# Nanobody variants against a Sphingobacteriaceae PCRF domain-containing protein

The starting design is a 125-residue nanobody that sits across the helices of a PCRF domain-containing protein from Sphingobacteriaceae, with its CDR3 running alongside the target's N-terminal segment. All structures and binding outcomes described here are computed rather than measured.

Target sequence: MEQLPKDINEQIETLEKSVTEKQLAYQEIDKKLFGEGEVEDPSLLKTYIKAKKELDEAVDSHISFFKSVTSADPKN

Starting design: DVQLVESGGGLVQPGGSLRLSCAASGRIVSTTITGWFRQAPGKEREFVVAINFFGFTKDAVSLEGRFTISRDNAKNTVYLQINSLRPEDTAVYYCASVLVTEVDDDDEGVASLYWGQGTLVTVSS

Predicted starting complex, target first:
């Protein structure tokens, strides 16, 4: 067991919030494009692609953080 | 205290499949991310695959999708499914997790990195 420094704990919270926010944004656009009802805005596909890319980037950042802390001994 | 325990390793033939388990025990407030690593004899430990708190996964590209992670929250257990086993997959497999095990007076989580003891997978004809 290796306790992580306080500044790393703040980074964890930031990364988790980013993933959550990007997922919620992606889900909302997905519902508008592929859910029941008419598509209200033709530009939603472009917004969807951007939201998916941003979600992927947030997830990659979270996983990269994990790879960083596991490949080096965390410091205080 | 918190412990991670891997199981499911053993001797398998090339082309076979194996499921490893990583069971977490103790007082856990939340899980940030859990992953699998492996270390073959004479080599450095390498990343295999991880799953984050929301369920998103990322694997090492070099493993060609043969390794799949999953999670059973009711059992506090993370699994590694290994398919199309090859002799080069012979290694000790470790799970690691960043877990929050307590919350201080300011509602800040206290996160720690935990490692299991490892489970040996041997792929031999």
């Amino acid at each position: 067991m290796e306790q992580l420094p306080k500044d790393i704990n703040e980074q964890i919270e930031t990364l988790e919030k980013s993933v959550t926010e990007k997922q919620l944004a992606y889900q909302e656009i997905d519902k508008k494009l592929f859910g029941e009802g008419e598509v209200e805005d033709p530009s939603l596909l472009k917004t969807y692609i951007k939201a998916k890319k941003e979600l992927d980037e947030a997830v990659d950042s979270h996983i990269s953080f994990f790879k960083s802390v596991t490949s080096a001994d965390p410091k205080n | 205290d918190v412990q991670l325990v891997e199981s499911g390793g053993g001797l398998v033939q090339p082309g076979g499949s194996l499921r490893l388990s990583c069971a977490a025990s103790g007082r856990i407030v939340s899980t940030t991310i859990t992953g699998w690593f492996r270390q073959a004899p004479g080599k450095e430990r390498e990343f295999v695959v991880a799953i984050n708190f929301f369920g998103f996964t990322k694997d090492a590209v070099s493993l060609e999708g043969r390794f799949t992670i999953s999670r059973d929250n009711a059992k506090n257990t993370v699994y590694l499914q290994i398919n199309s086993l090859r002799p080069e997959d012979t290694a000790v497999y470790y799970c690691a997790s960043v877990l929050v095990t307590e919350v201080d007076d300011d509602d800040e989580g206290v996160a720690s990195l935990y490692w299991g003891q490892g489970t040996l997978v041997t792929v031999s004809s």

Numbering is sequential along each chain and follows no antibody scheme. Binder Ile33, Phe37, Ala50 and Val98 gather around target Phe66, while binder Phe53, Phe54 and Phe56 cover the surface near target Val19 and Gln23. Binder Thr32 and Asn52 hydrogen-bond to target Glu16 and His62, respectively. In CDR3, Ala111 and Leu113 pair backbone to backbone with target Leu4 and Glu2.

## 1. F54L and D104T

With F54L in CDR2 and D104T in CDR3, predicted affinity rises, and this mutant becomes the working design. Leu54 keeps the phenylalanine's contact with target Gln23 and also reaches Val19, a suitable partner for an aliphatic side chain. Thr104 gives up the aspartate's salt bridge to target Lys6. Better packing may outweigh that loss, but neither substitution is tested alone.

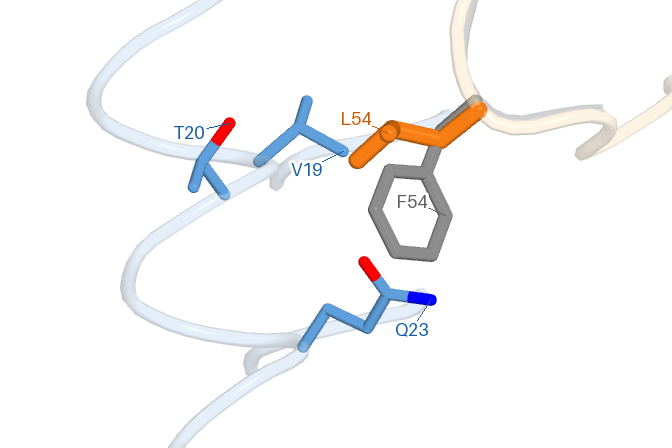
F54L beside target Val19, Thr20 and Gln23, with the old side chain in gray, the new one in orange and target residues in blue. Throughout, dashed lines are the polar contacts of just the one model drawn; a bond that most other predictions lack is treated as absent in the text.

## 2. F53K

The CDR2 substitution F53K makes predicted affinity fall. Phe53 lies against target Glu16, Val19 and His62, whereas lysine only grazes Glu16. Hydrogen bonds from binder Thr32 to target Glu16 and from binder Ala111 to target Asn9 also disappear. The ring's broad surface seems more useful here than a complementary charge.

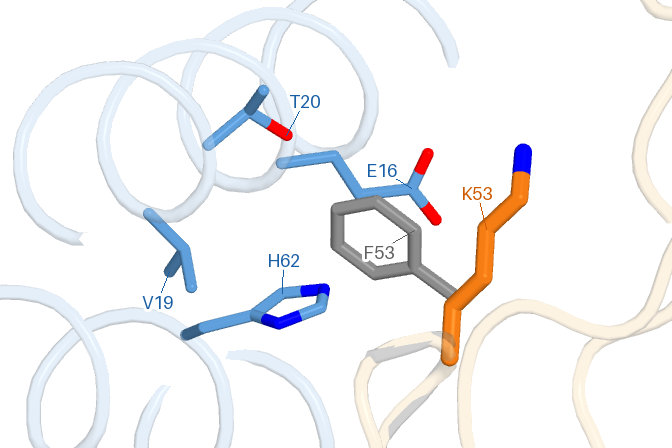
F53K with target Glu16, Val19, Thr20 and His62.

## 3. N52R

When CDR2 carries N52R, predicted affinity falls sharply. Asn52 both touches and hydrogen-bonds to target His62. The mutant cannot be placed reliably on the target, so its contacts are unknown, but a long, charged arginine plausibly fits poorly where a compact amide sits.

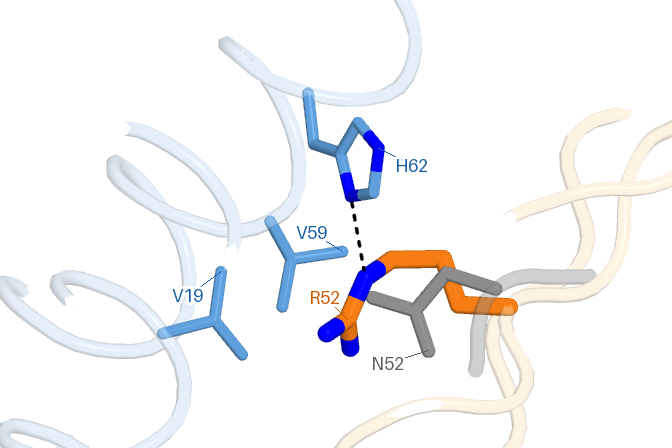
N52R near target Val19, Val59 and His62.

## 4. T34S and S112T

Combining T34S in CDR1 with S112T in CDR3 leaves predicted affinity about level, and neither is kept. Binder residue 34 only brushes target Phe66 in either form. At position 112, threonine adds a methyl group and extends contact from target Met1 to Glu2 and Gln3, with no evident net benefit.

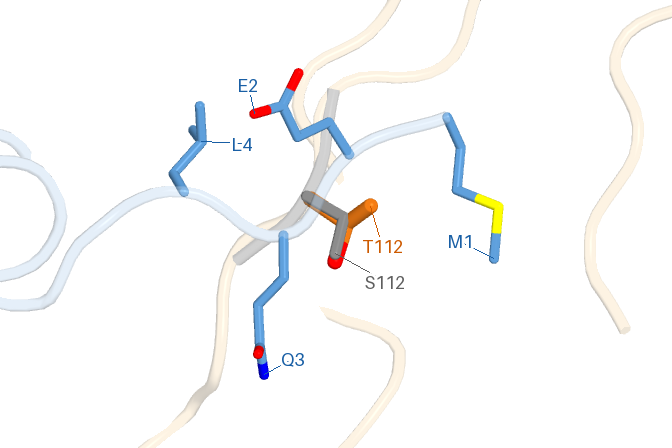
S112T alongside target Met1, Glu2, Gln3 and Leu4.

## 5. T32Q and L113S

T32Q in CDR1 and L113S in CDR3 together bring a large fall in predicted affinity. Gln32 retains the hydrogen bond to target Glu16 and adds contact with Ile12. Ser113 keeps the backbone pairing with target Glu2 and adds a side-chain hydrogen bond to that backbone, but loses leucine's contact with target Thr70. Binder Val98 also parts from target Leu4. Lost packing may contribute, although either substitution could be responsible.

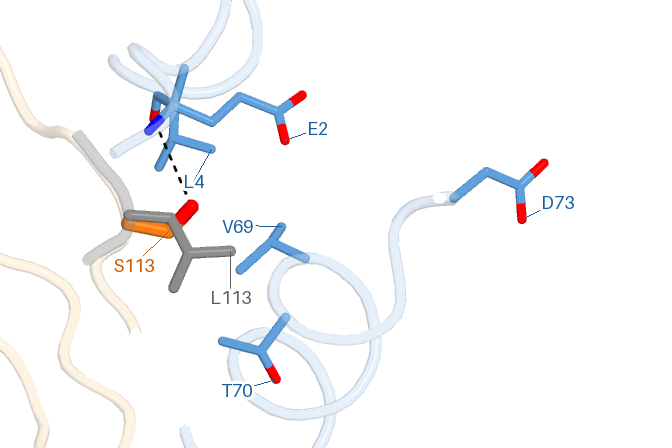
L113S among target Glu2, Leu4, Val69, Thr70 and Asp73.

## 6. A50S

With A50S in CDR2, predicted affinity falls. Serine rests against target Phe66 as alanine does, but nearby binder Asn52 loses its hydrogen bond and packing with target His62. A hydroxyl in this nonpolar patch may disturb how the loop sits.

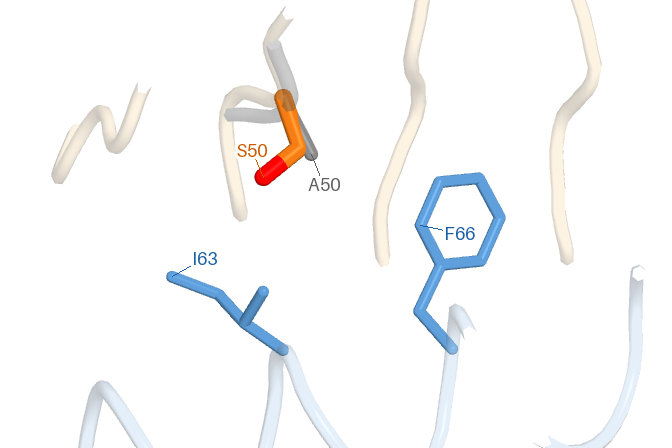
A50S next to target Ile63 and Phe66.

## 7. I33M and L54Y

The mutant carrying I33M in CDR1 and L54Y in CDR2 shows a fall in predicted affinity. Met33 meets target His62, Ile63 and Phe66, just as isoleucine does. Tyr54 touches target Gln23 but misses Val19, like the original phenylalanine. The cost could come from that lost contact or from methionine's greater length and flexibility.

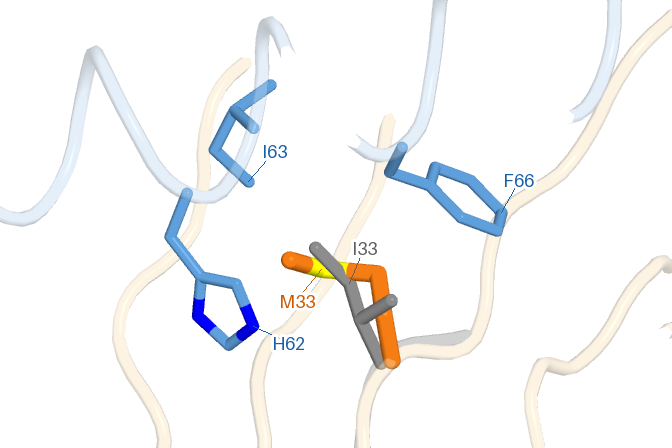
I33M facing target His62, Ile63 and Phe66.

## 8. I33V

With I33V alone, predicted affinity rises, and the substitution joins F54L and D104T in the working design. Valine is one carbon smaller yet still contacts target His62, Ile63 and Phe66. Elsewhere, binder Thr32 gains a hydrogen bond to target His62, binder Ala50 reaches target Ile63, and the backbone of binder Gly109 bonds to target Asn9. The smaller side chain may let the surrounding loops settle closer.

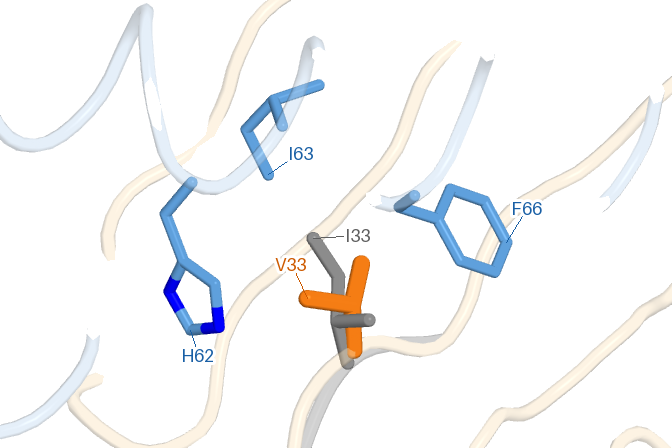
I33V facing target His62, Ile63 and Phe66.

## 9. T32L and L54Q

Pairing T32L in CDR1 with L54Q in CDR2 makes predicted affinity fall steeply. No dependable model of the complex emerges. Leucine cannot reproduce the side-chain hydrogen bonding of Thr32, whose partners are target Glu16 and His62, and glutamine puts a polar group where Leu54 meets target Val19. Either mismatch could account for the result.

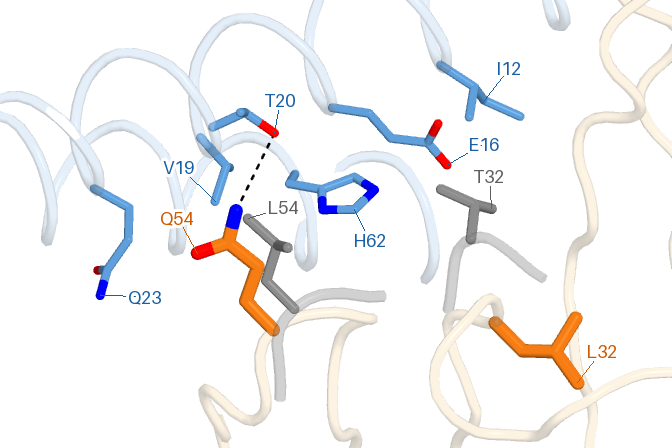
L54Q and T32L with target Ile12, Glu16, Val19, Gln23 and His62.

## 10. A111T and L113A

After the CDR3 substitutions A111T and L113A, predicted affinity is essentially unchanged, and the working design stays as it is. Both positions keep their backbone pairing, and Thr111 still hydrogen-bonds to target Asn9. Ala113 loses leucine's contacts with target Thr70 and Asp73, and binder Val98 leaves target Leu4, while binder Phe47 gains target Ile63. Leucine's bulk thus appears dispensable, at least alongside Thr111.

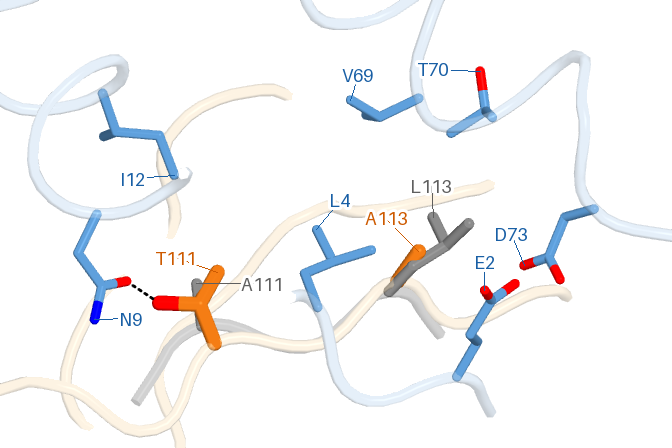
A111T and L113A with target Glu2, Leu4, Asn9, Thr70 and Asp73.

## 11. N52F and L113T

For N52F in CDR2 combined with L113T in CDR3, predicted affinity falls far below that of the working design. The binding geometry is too uncertain to interpret. Phenylalanine lacks the amide that links Asn52 to target His62, and threonine is shorter and more polar than the leucine beside target Thr70. The N52R result makes position 52 a likely cause, without excluding position 113.

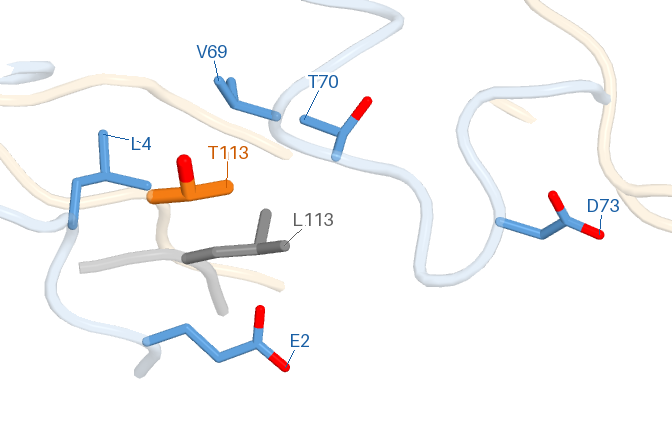
L113T near target Glu2, Leu4, Val69, Thr70 and Asp73.

## 12. T32N

T32N in CDR1 causes predicted affinity to fall. Asparagine preserves the hydrogen bonds to target Glu16 and His62 but loses threonine's contact with Ile12. Binder Val33 leaves target Ile63 and binder Gly109 releases target Asn9, although binder Leu54 regains target Gln23. Threonine probably suits this site because it offers polar and nonpolar groups in one compact shape.

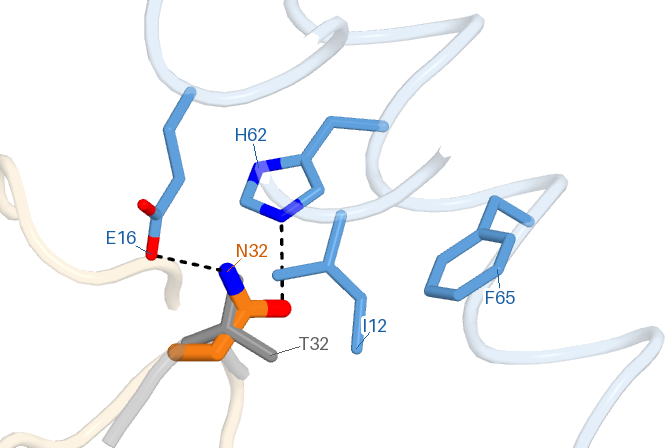
T32N among target Ile12, Glu16, His62 and Phe65.

## 13. D107G and L113E

With D107G and L113E in CDR3, predicted affinity falls sharply. The mutant has no trustworthy placement on the target. Asp107 has no stable target contact to lose, though glycine could loosen the loop. Glu113 would bring negative charge near target Glu2 and Asp73, making repulsion a plausible cause.

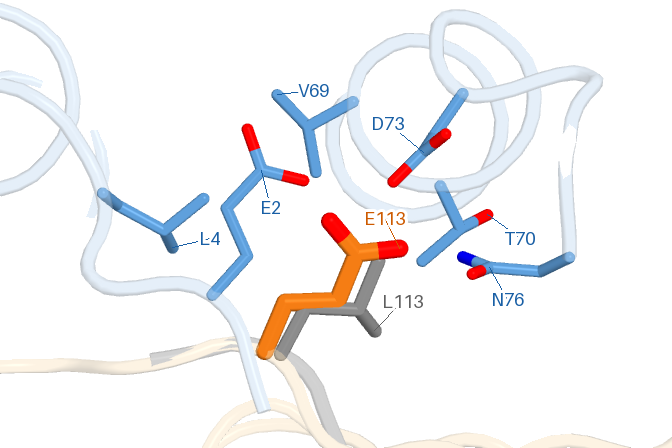
L113E near target Glu2, Leu4, Thr70 and Asp73.

## 14. G35V and A111T

G35V in CDR1 together with A111T in CDR3 produces a large fall in predicted affinity. The modelled complex is unreliable, so new contacts cannot be assigned. Because A111T is tolerated in mutant 10, suspicion rests on G35V. Gly35 makes only glancing contact with target Phe66, and there may be no room for a branched side chain.

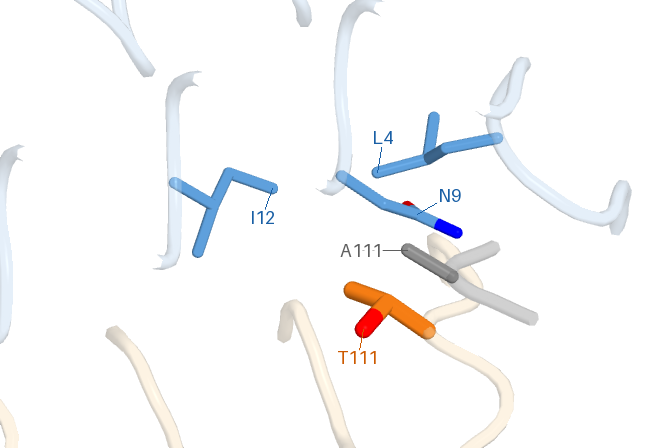
A111T beside target Leu4, Asn9 and Ile12.

## 15. S112T and L113E

When S112T accompanies L113E in CDR3, predicted affinity falls steeply. Thr112 again extends from target Met1 to Glu2 and Gln3. Glu113 keeps the backbone pairing and touches target Leu4 and Thr70, but its charge lies close to that of target Glu2. The links from binder Thr32, Val33 and Gly109 to target His62, Ile63 and Asn9, respectively, are lost. Since S112T is tolerated in mutant 4 and both Glu113 mutants fare poorly, charge repulsion is the likelier explanation.

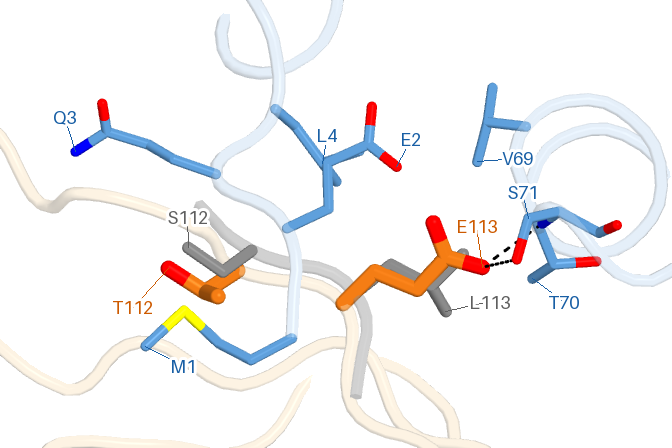
L113E and S112T with target Met1, Glu2, Gln3, Leu4 and Thr70.

## 16. N52T

The CDR2 substitution N52T leads to a large fall in predicted affinity. Threonine touches target Ile63 but loses asparagine's hydrogen bond and packing with His62. Binder Thr32, Val33 and Gly109 again lose their respective links to target His62, Ile63 and Asn9. Being small and polar is apparently insufficient here, and the reach and geometry of the amide seem to matter.

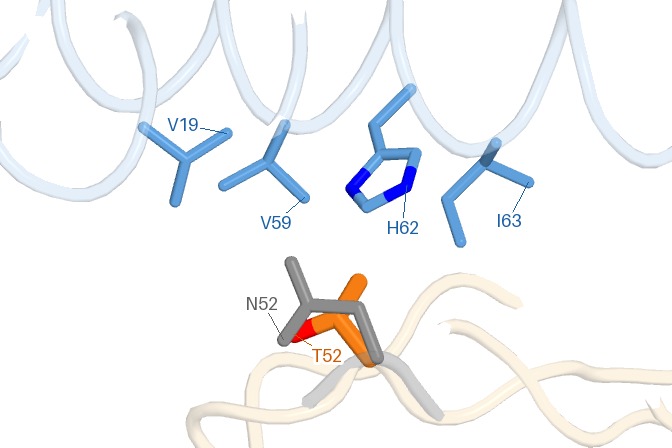
N52T near target Val19, Val59, His62 and Ile63.

## The resulting design and what the target favors

Mutant 8, carrying I33V, F54L and D104T, is the best overall. Its predicted affinity is far above that of the start, and its interface is modelled with moderate confidence.

Final design: DVQLVESGGGLVQPGGSLRLSCAASGRIVSTTVTGWFRQAPGKEREFVVAINFLGFTKDAVSLEGRFTISRDNAKNTVYLQINSLRPEDTAVYYCASVLVTEVTDDDEGVASLYWGQGTLVTVSS

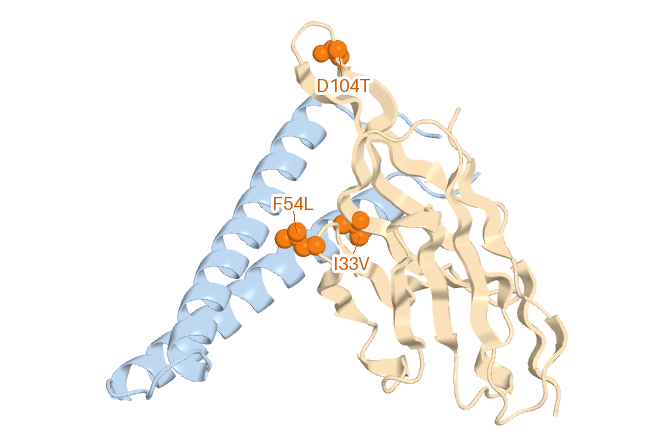
The whole final complex, with the target in pale blue, the binder in pale orange and side chains that differ from the start as orange spheres.

The predictions favor nonpolar cover for target Ile63 and Phe66, with compact binder Val33 and Ala50 supported by Phe37 and Val98. Binder Phe53, Leu54 and Phe56 extend that cover toward target Glu16, Val19 and Gln23. The preferred polar residues are specific: binder Asn52 for target His62, and binder Thr32 for target Glu16 and His62. Binder Lys58 and Glu108 form salt bridges with target Asp60 and Lys6, though neither is varied. CDR3 holds the target's N-terminal segment through the backbone of positions 111 and 113, where some side-chain change is tolerated.

The predictions disfavor replacing binder Asn52, or introducing lysine at 53, serine at 50 or asparagine at 32. Paired substitutions also argue, less directly, against larger residues at binder positions 32 and 35 and against negative charge at 113.